The target is human Protein yippee-like 1.

Target (residues cited without a chain label): MVKMTKSKTFQAYLPNCHRTYSCIHCRAHLANHDELISKSFQGSQGRAYLFNSVVNVGCGPAEERVLLTGLHAVADIYCENCKTTLGWKYEHAFESSQKYKEGKFIIELAHMIKDNGWE

Starting antibody Fv (heavy chain HC and light chain LC, each numbered sequentially): VH: EVQLVESGGGLVKPGGSLRLSCAASGFTFSDYWMHWVRQTPEKRLEWVATIGAKGDYTYFPDSVKGRFTISRDNAKNSLYLQMNSLRAEDTAVYYCARDLIEGEYDLPVTIKVWGQGTTVTVSS VL: DIVMTQTPLSLSVTPGQPASISCKSSQRLPPLFDLTDLNWYLQKPGQSPQLLIYYVSNRASGVPDRFSGSGSGTDFTLKISRVEAEDVGVYYCMQLLKLPFTFGGGTKVEIK

Here is the predicted structure of the unmutated complex.
């Protein structure tokens, strides 16, 4: 079955009282700060954050890549609303020390803005 | 300045073994992924091995898998390639190489810094 | 294995003129993290290879801006806007997306 990301994705809104990250291009909500696992990641565009869960995000196909943390199957992720690239999702980690990342999402800071709830 | 100096090359008969060493200086060796790349007499470049910064991940092409072992000693700033069951097609200049990016980030590996090379000749 | 095919095999250039080198992969090289891990190296006579371009289009530190890279999918290009005598050597592309990592066959650039 072909993935139908555009037709099946429904824009979700995060509560305004939560510190929210949104897409820099279209302001769709992406993640609650409370879902942040780590600020210590790096992407091609600079610093990146690891999130336990995200909203309004589509995934491309997973591909195996050798990273500086070992072999992973990863998929690029993009904003479902405007299709801008956001980061990636860890589908599989082949090294046991890296399995904590499986199912988690990286969003690069260059692709998001702080929106609601930040003072 | 960053330096990578290979040693241990030489003439060896088919079926023999050699251990190549690479002495690293001018950077924090334990922060970088390291690689071995060889250049054949025909000037083709072939990737041979990759090792993670802590020695925890190793990768090889099928042509050398099972015959070659890559290792590192971070206390001695040294990278090693143990080559067993050598064949004529293993004849090459072997380069030690350092990755572009320090640390253990989720970014693709990329080879940036190359040593001077050490020559291995496998001949009867 | 992904085969990287470079053309031309050799290139003789008048100083000051542009040069263009093609690298084609036997499979698509899809980006990851908005990066395609396709690199270019120069091996000057008697020297080890040196990194020129990483991730298709990023110049390594100290590389003059007359060098530029571009491409996507299976087709990648290295351009030298004005060839200088110090640019002589053999140019190699390399993919580091899928194991095993593979190089192109090389393109020799000479000054006429």
């Amino acid at each position: 079955m072909v993935k139908m990301t555009k037709s099946k994705t429904f824009q979700a809104y995060l509560p305004n009282c939560h510190r929210t990250y949104s897409c820099i291009h279209c302001r769709a909500h992406l993640a609650n700060h409370d879902e942040l696992i780590s600020k210590s990641f790096q992407g091609s565009q600079g610093r990146a954050y690891l999130f336990n869960s995200v909203v309004n995000v589509g995934c491309g196909p997973a591909e195996e890549r050798v990273l500086l943390t070992g072999l992973h199957a990863v998929a690029d992720i993009y904003c479902e609303n405007c299709k801008t690239t956001l980061g990636w999702k860890y589908e599989h980690a082949f090294e046991s020390s890296q399995k904590y990342k499986e199912g988690k999402f990286i969003i690069e800071l260059a692709h998001m803005i702080k929106d609601n709830g930040w003072e | 300045e960053v330096q990578l100096v290979e040693s241990g090359g030489g003439l060896v008969k088919p079926g023999g073994s050699l251990r190549l060493s690479c002495a690293a200086s001018g950077f924090t060796f334990s922060d970088y992924w390291m690689h071995w790349v060889r250049q054949t007499p025909e000037k083709r470049l072939e990737w041979v091995a990759t090792i993670g910064a802590k020695g925890d991940y190793t990768y090889f092409p099928d042509s050398v898998k099972g015959r070659f072992t890559i290792s590192r000693d971070n206390a001695k700033n040294s990278l090693y390639l143990q080559m067993n069951s050598l064949r004529a097609e293993d004849t090459a200049v072997y380069y030690c190489a350092r990755d572009l990016i320090e640390g253990e980030y989720d970014l693709p590996v990329t080879i940036k810094v190359w040593g001077q090379g050490t020559t291995v000749t496998v001949s009867s | 294995d992904i085969v990287m095919t470079q053309t031309p095999l050799s290139l003789s250039v008048t100083p000051g003129q542009p040069a263009s080198i093609s690298c084609k992969s036997s499979q698509r090289l899809p980006p990851l993290f908005d990066l395609t891990d396709l690199n270019w190296y120069l091996q000057k006579p008697g020297q080890s290879p040196q990194l020129l371009i990483y991730y298709v289009s990023n110049r390594a530190s100290g590389v003059p801006d007359r060098f530029s890279g571009s491409g996507s999918g299976t087709d990648f290009t290295l351009k030298i806007s004005r060839v200088e005598a110090e640019d002589v050597g053999v140019y190699y592309c390399m993919q580091l997306l899928k194991l095993p990592f593979t190089f192109g066959g090389g393109t020799k650039v000479e000054i006429k």

All structures and outcomes here are model predictions, and none has been tested by experiment.

Trial 1. With HC Y57T, HC Y59L and HC Y105H, the binder is predicted to grip the target far worse than the starting design. In that design, HC Y57 and HC Y59 cover V66 and T69 to L71 and hydrogen-bond to S97 and E95 respectively, while HC Y105 rests on Q42. Losing these rings may be costly, but the new pose is too uncertain to interpret. The starting design remains the current lead.

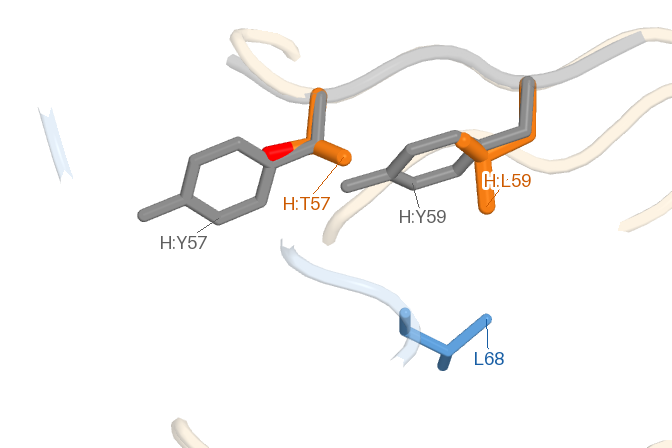
HC Y57T and HC Y59L near target L68, with the old binder laid onto the new pose, old side chains gray, new ones orange and target residues blue. The close-ups each come from a single predicted structure, whose polar contacts are dashed; the text counts only contacts that most of the models share.

Trial 2. Here is what HC I101E, HC D106L and HC L107D do: they leave predicted affinity about unchanged. HC L106 gives up a salt bridge to K101 and hydrogen bonds to T69 and Y90, instead meeting W88 and the Q42 backbone. The two new acids make little contact. HC G103 picks up a backbone bond to L68, so the loop may compensate by rearranging.

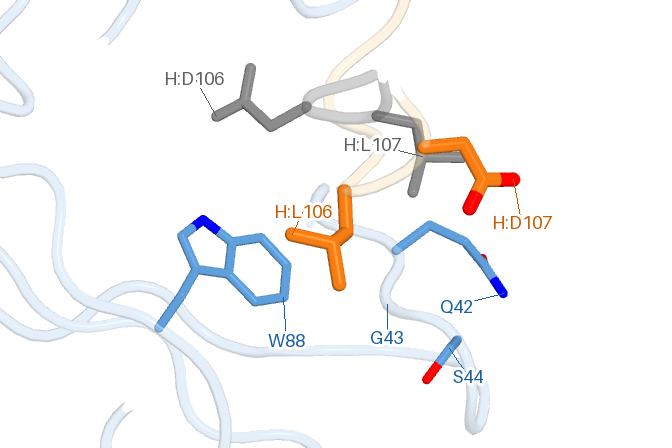
HC D106L and HC L107D by target Q42, G43, S44 and W88, with the old binder laid onto the new pose.

Trial 3. HC I101Y, HC P108T and LC P30L are evaluated, and the result is modelled as about as tight a binder as the current lead. HC Y101 touches L68 as the isoleucine does, and HC T108 stays peripheral. LC L30 keeps the backbone bond to R65 and reaches E63, without evident benefit.

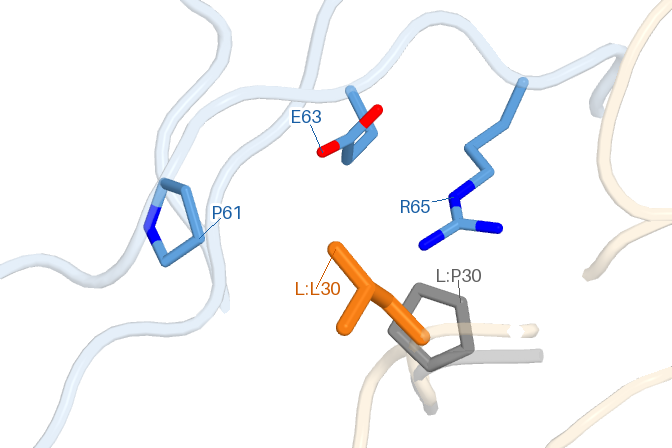
LC P30L with target P61, E63 and R65.

Trial 4. The computed outcome of HC D99N, HC I101E and LC F101M is essentially no change in engagement. HC N99 remains at the fringe of L68, and HC E101 still lies against it. LC M101 loses the phenylalanine's contact with V66, which appears dispensable here.

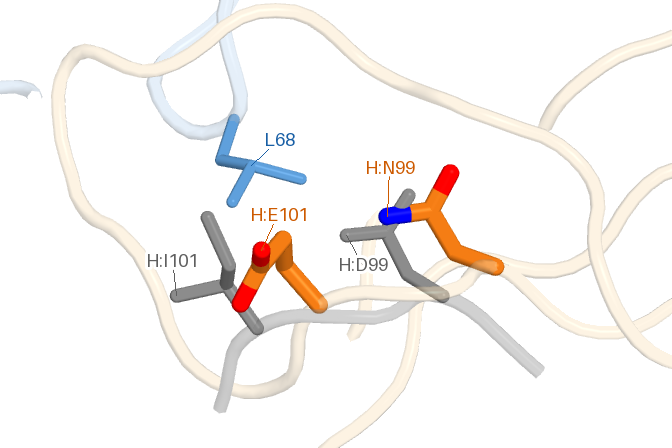
HC I101E and HC D99N beside target L68.

Trial 5. Modelling HC W33V, LC F33M and LC L97T suggests far better binding, and this variant becomes the current lead. HC W33 spans V66, L67, L68 and G70, whereas the valine touches only L68. HC Y57 now lies against L68 and hydrogen-bonds to its backbone instead of that of T69, so removing bulk may let this target loop settle closer. LC M33 retains W88 and the backbone bond to D76, and LC T97 retains R65. No single replacement can be credited.

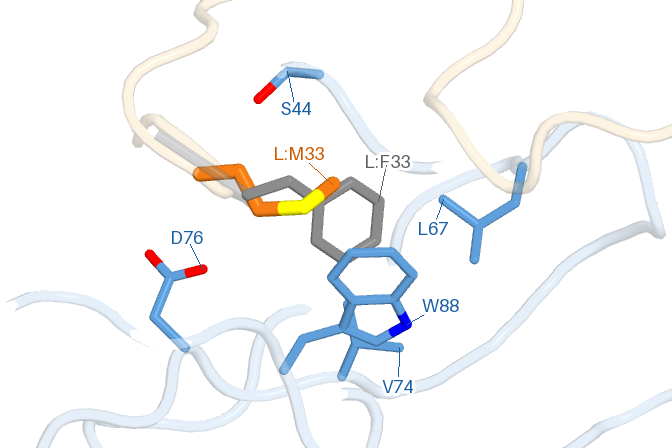
LC F33M among target S44, L67, V74, D76 and W88.

Trial 6. Predicted binding after HC V33Y, LC M33Y and LC L99V is far weaker. HC Y33 hydrogen-bonds to the backbone of L67, L68 and G70, but HC Y57 loses its hold on L68, consistent with a large ring getting in its way. LC Y33 trades the D76 bond for one to S44, and the shorter LC V99 largely withdraws from V66 and L71.

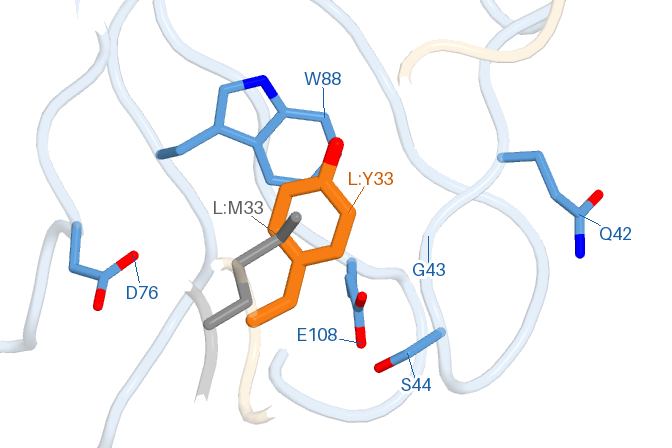
LC M33Y near target G43, S44, D76 and W88.

Trial 7. With HC L107M, HC V109W and LC D34R, the binder is expected to hold the target far less well. HC M107 preserves the leucine's contacts, and LC R34 stays marginal. HC W109 bonds to the L67 backbone but loses the valine's backbone pairing with V66. The bulky indole may disturb how the loop aligns with that strand.

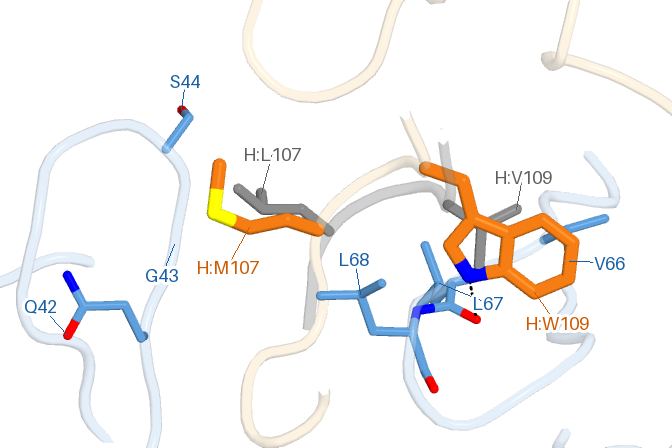
HC L107M and HC V109W with target G43, S44, V66, L67 and L68.

Trial 8. Together, HC L107E, LC P30Y and LC P31M keep modelled affinity about level. HC E107 leaves G43 and S44, and LC Y30 leaves E63, yet their backbone bonds to L68 and R65 survive. LC M31 only grazes D76. Main-chain bonds need no particular side chain, which may explain the tolerance.

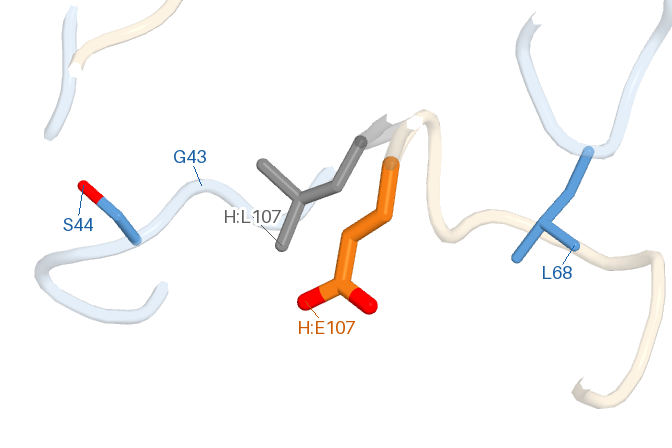
HC L107E beside target G43, S44 and L68.

Trial 9. HC V33A, HC G103I and LC L35I yield a slightly tighter predicted binder, which becomes the current lead. HC A33 eases away from L68, HC I103 only brushes it, and LC I35 loses the leucine's faint contacts with S44 and R65. The contacts do not explain the gain.

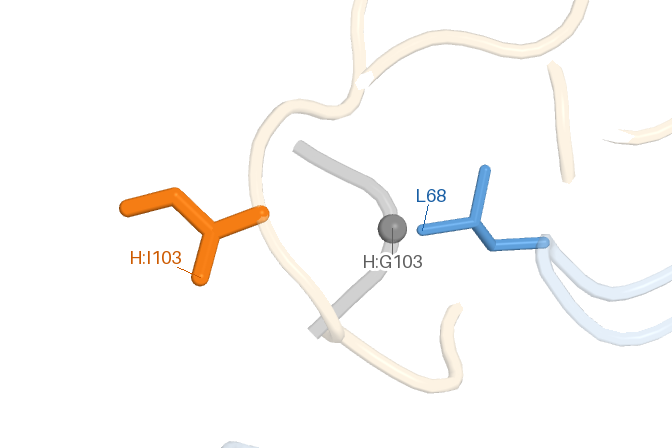
HC G103I next to target L68.

Trial 10. The predicted outcome of HC I101F, LC P30R and LC D34G is a slight improvement, and all three enter the current lead. LC R30 adds a salt bridge to E63 while keeping the backbone bond to R65. HC F101 and LC G34 hardly meet the target, but HC D99 and HC V109 gain contact with L68, and HC I103 with T69. Either the charge pairing or the closer fit could contribute.

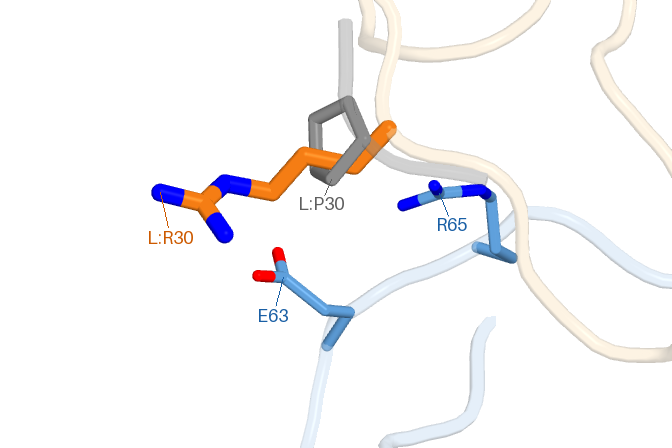
LC P30R with target E63 and R65.

Trial 11. Modelling HC Y57W, HC D106Y and LC M33N points to poorer binding. HC W57 covers similar ground but exchanges the tyrosine's bonds to the L67 and L68 backbone for one to T69. HC Y106 abandons T69, Y90 and K101 for a patch around Q42, W88 and E108. Polar LC N33 loses L67, V74 and W88, plausibly because an amide suits that hydrophobic surface badly.

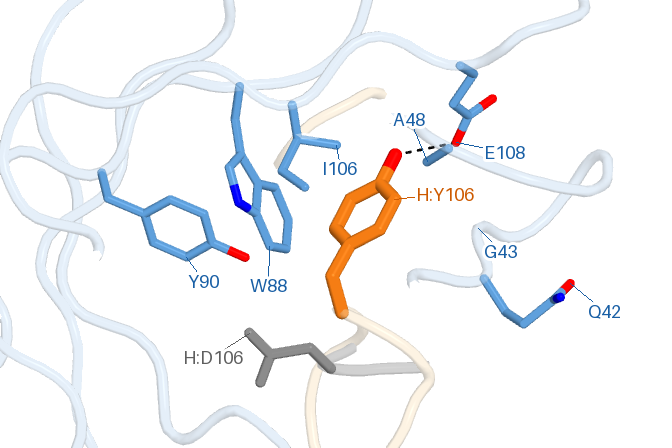
HC D106Y among target Q42, W88, Y90, I106 and E108.

Trial 12. Computed binding after HC D106S, HC L107D and LC R30P is about the same. The salt bridges to K101 and E63 both disappear, while HC S106 hydrogen-bonds to Q42 and HC D107 to S44. These new polar contacts may offset the losses, and neither bridge looks essential.

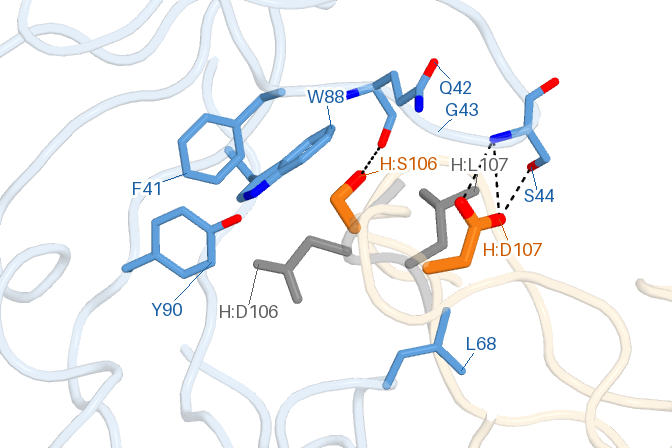
HC D106S and HC L107D near target Q42, S44, L68, W88 and Y90.

Trial 13. With HC Y57M, HC I103V and LC T97H, the modelled grip is about the same. HC M57 keeps only G70 and E95, losing the bonds to the L67 and L68 backbone. HC V103 still covers L68 and T69, and LC H97 adds a hydrogen bond to R65. The tyrosine therefore seems replaceable, at least in this combination.

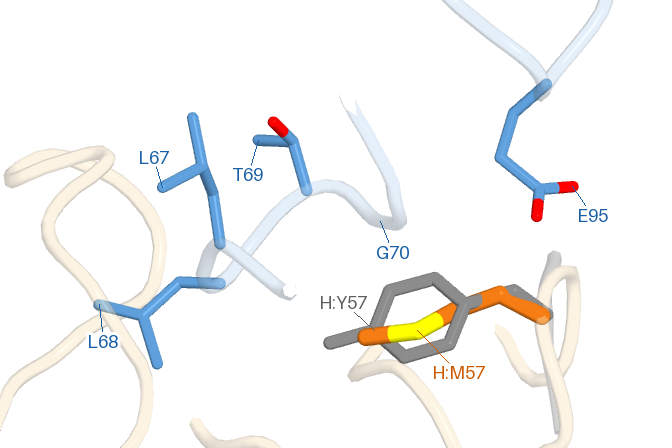
HC Y57M with target L67, L68, T69, G70 and E95.

Trial 14. HC E102P, LC R30P and LC M33F leave expected affinity roughly where it is. HC P102 remains peripheral, and LC P30 touches E63 without the salt bridge. LC F33 lies on V74 and W88 much as methionine does, suggesting that either hydrophobic side chain serves and that the gain in trial 5 owes more to its other replacements.

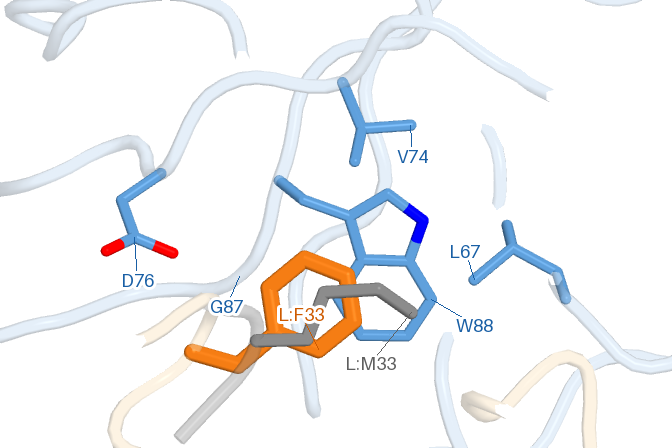
LC M33F beside target L67, V74, D76 and W88.

Trial 15. HC Y59N, LC R30Y and LC L32W are evaluated, and the result is predicted to be a far looser binder than the current lead. HC N59 loses the tyrosine's packing against V66 and L71 and its hydrogen bonds to L71 and E95, probably for lack of reach. LC Y30 cannot form the E63 salt bridge. LC W32 spreads onto L67 and W88 and may crowd LC M33, which leaves L67.

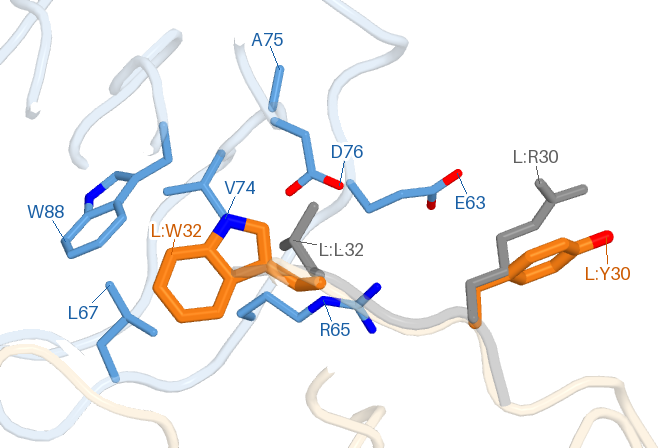
LC L32W and LC R30Y with target E63, R65, L67, V74 and W88.

Trial 16. The modelled outcome of HC Y57F, HC F101V and LC L32H is a large loss of engagement. Without a hydroxyl, HC F57 keeps its packing but drops both bonds to the target backbone, while HC V101 stays marginal. LC H32 moves from E63 and R65 toward W88, and LC M33 slips off L67 and V74. Since trial 13 tolerates losing the same bonds, the LC disturbance is a plausible cause.

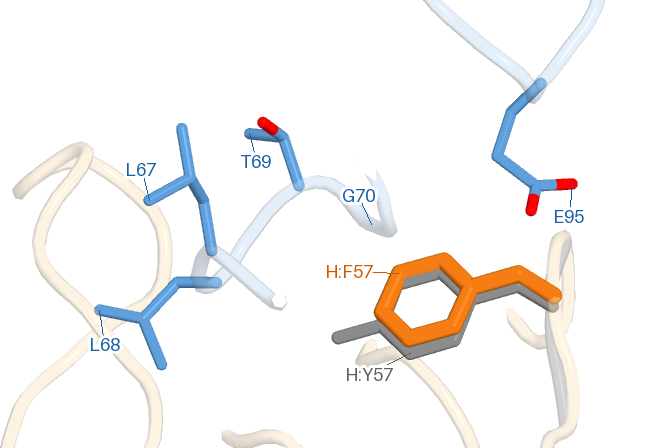
HC Y57F near target L67, L68, T69, G70 and E95.

Trial 17. Modelling HC E104R, HC D106F and LC P31Q suggests little change in binding. HC F106 exchanges the aspartate's polar network for contact with F41 and Q42 and a backbone bond to Q42, apparently an even trade. HC R104 and LC Q31 remain at the rim.

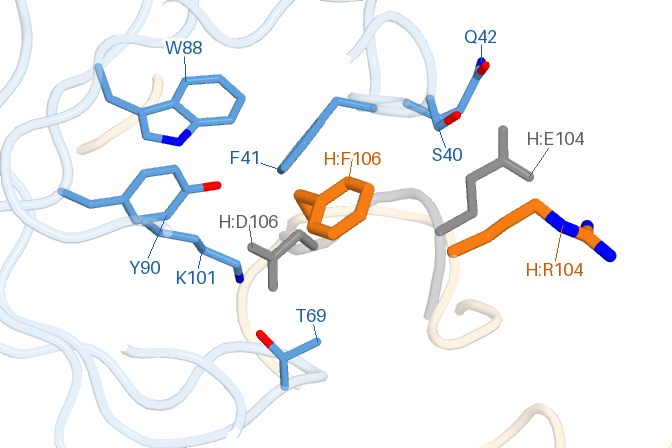
HC D106F and HC E104R with target F41, Q42, T69, Y90 and K101.

Trial 18. Predicted binding after HC A33V, HC E102P and HC K112G is about the same. HC V33 restores contact with L68, HC P102 only skims it, and HC position 112 has no lasting contact either way. Valine and alanine both seem acceptable at HC position 33.

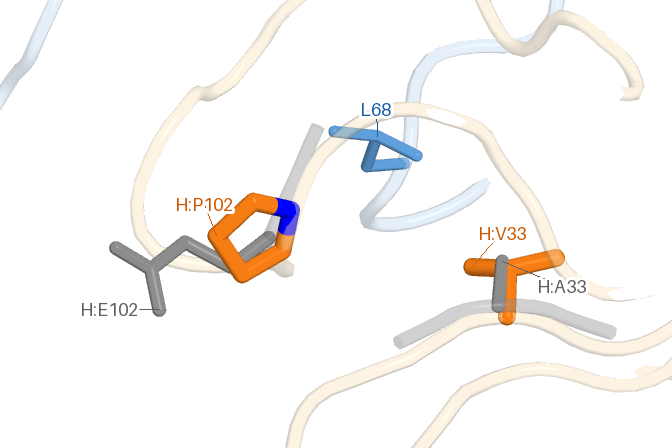
HC A33V and HC E102P beside target L68.

Trial 19. With HC E104D, LC R30P and LC M33R, the binder is predicted to grip the target worse. HC D104 gains a backbone bond to Q42, and LC P30 drops the E63 salt bridge, a loss tolerated in trials 12 and 14. LC R33 keeps D76 and W88 but loses L67 and V74, suggesting that a charged side chain fits this hydrophobic patch poorly.

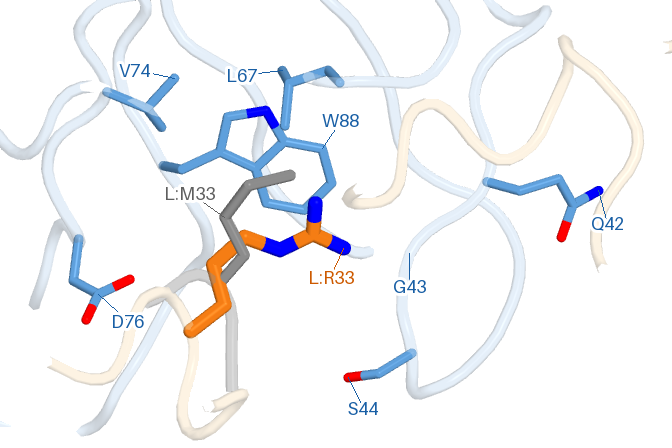
LC M33R among target S44, L67, V74, D76 and W88.

The best design overall comes from trial 10 and is predicted to bind far better than the start. It carries HC W33A, HC I101F and HC G103I, with LC P30R, LC F33M, LC D34G, LC L35I and LC L97T.

Final design: VH: EVQLVESGGGLVKPGGSLRLSCAASGFTFSDYAMHWVRQTPEKRLEWVATIGAKGDYTYFPDSVKGRFTISRDNAKNSLYLQMNSLRAEDTAVYYCARDLFEIEYDLPVTIKVWGQGTTVTVSS VL: DIVMTQTPLSLSVTPGQPASISCKSSQRLRPLMGITDLNWYLQKPGQSPQLLIYYVSNRASGVPDRFSGSGSGTDFTLKISRVEAEDVGVYYCMQLTKLPFTFGGGTKVEIK

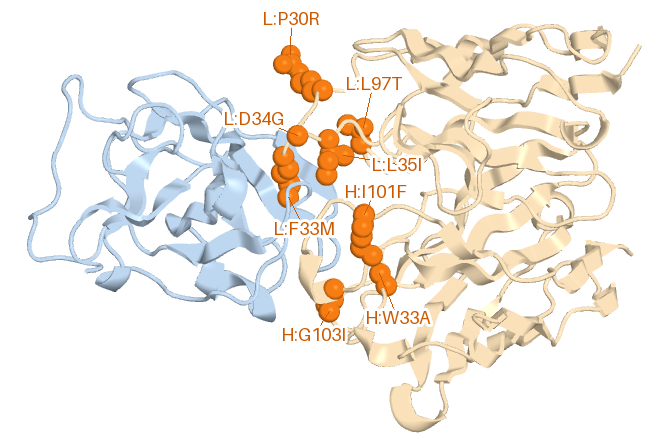
The whole final complex, with the target pale blue, the binder pale orange and side chains that differ from the start as orange spheres.

The predictions favor a binder built around the target stretch from R65 to L71, although every preference is inferred from grouped replacements. HC L107 and HC V109 pair with the backbone of L68 and V66. HC Y59 supplies a ring against V66 and L71 and a hydrogen bond to E95. A small alanine or valine at HC position 33 appears to leave room around L68, which HC Y57 covers, though methionine is tolerated in place of that tyrosine. The patch of L67, V74 and W88 favors methionine or phenylalanine at LC position 33, next to leucine at LC position 32.

The salt bridges from HC D106 to K101 and LC R30 to E63 look optional, and HC positions 101 and 107 accept varied chemistry. The models disfavor variants with large aromatics at HC positions 33 or 109, a shorter side chain at HC position 59, tryptophan or histidine at LC position 32, or a polar or charged group at LC position 33.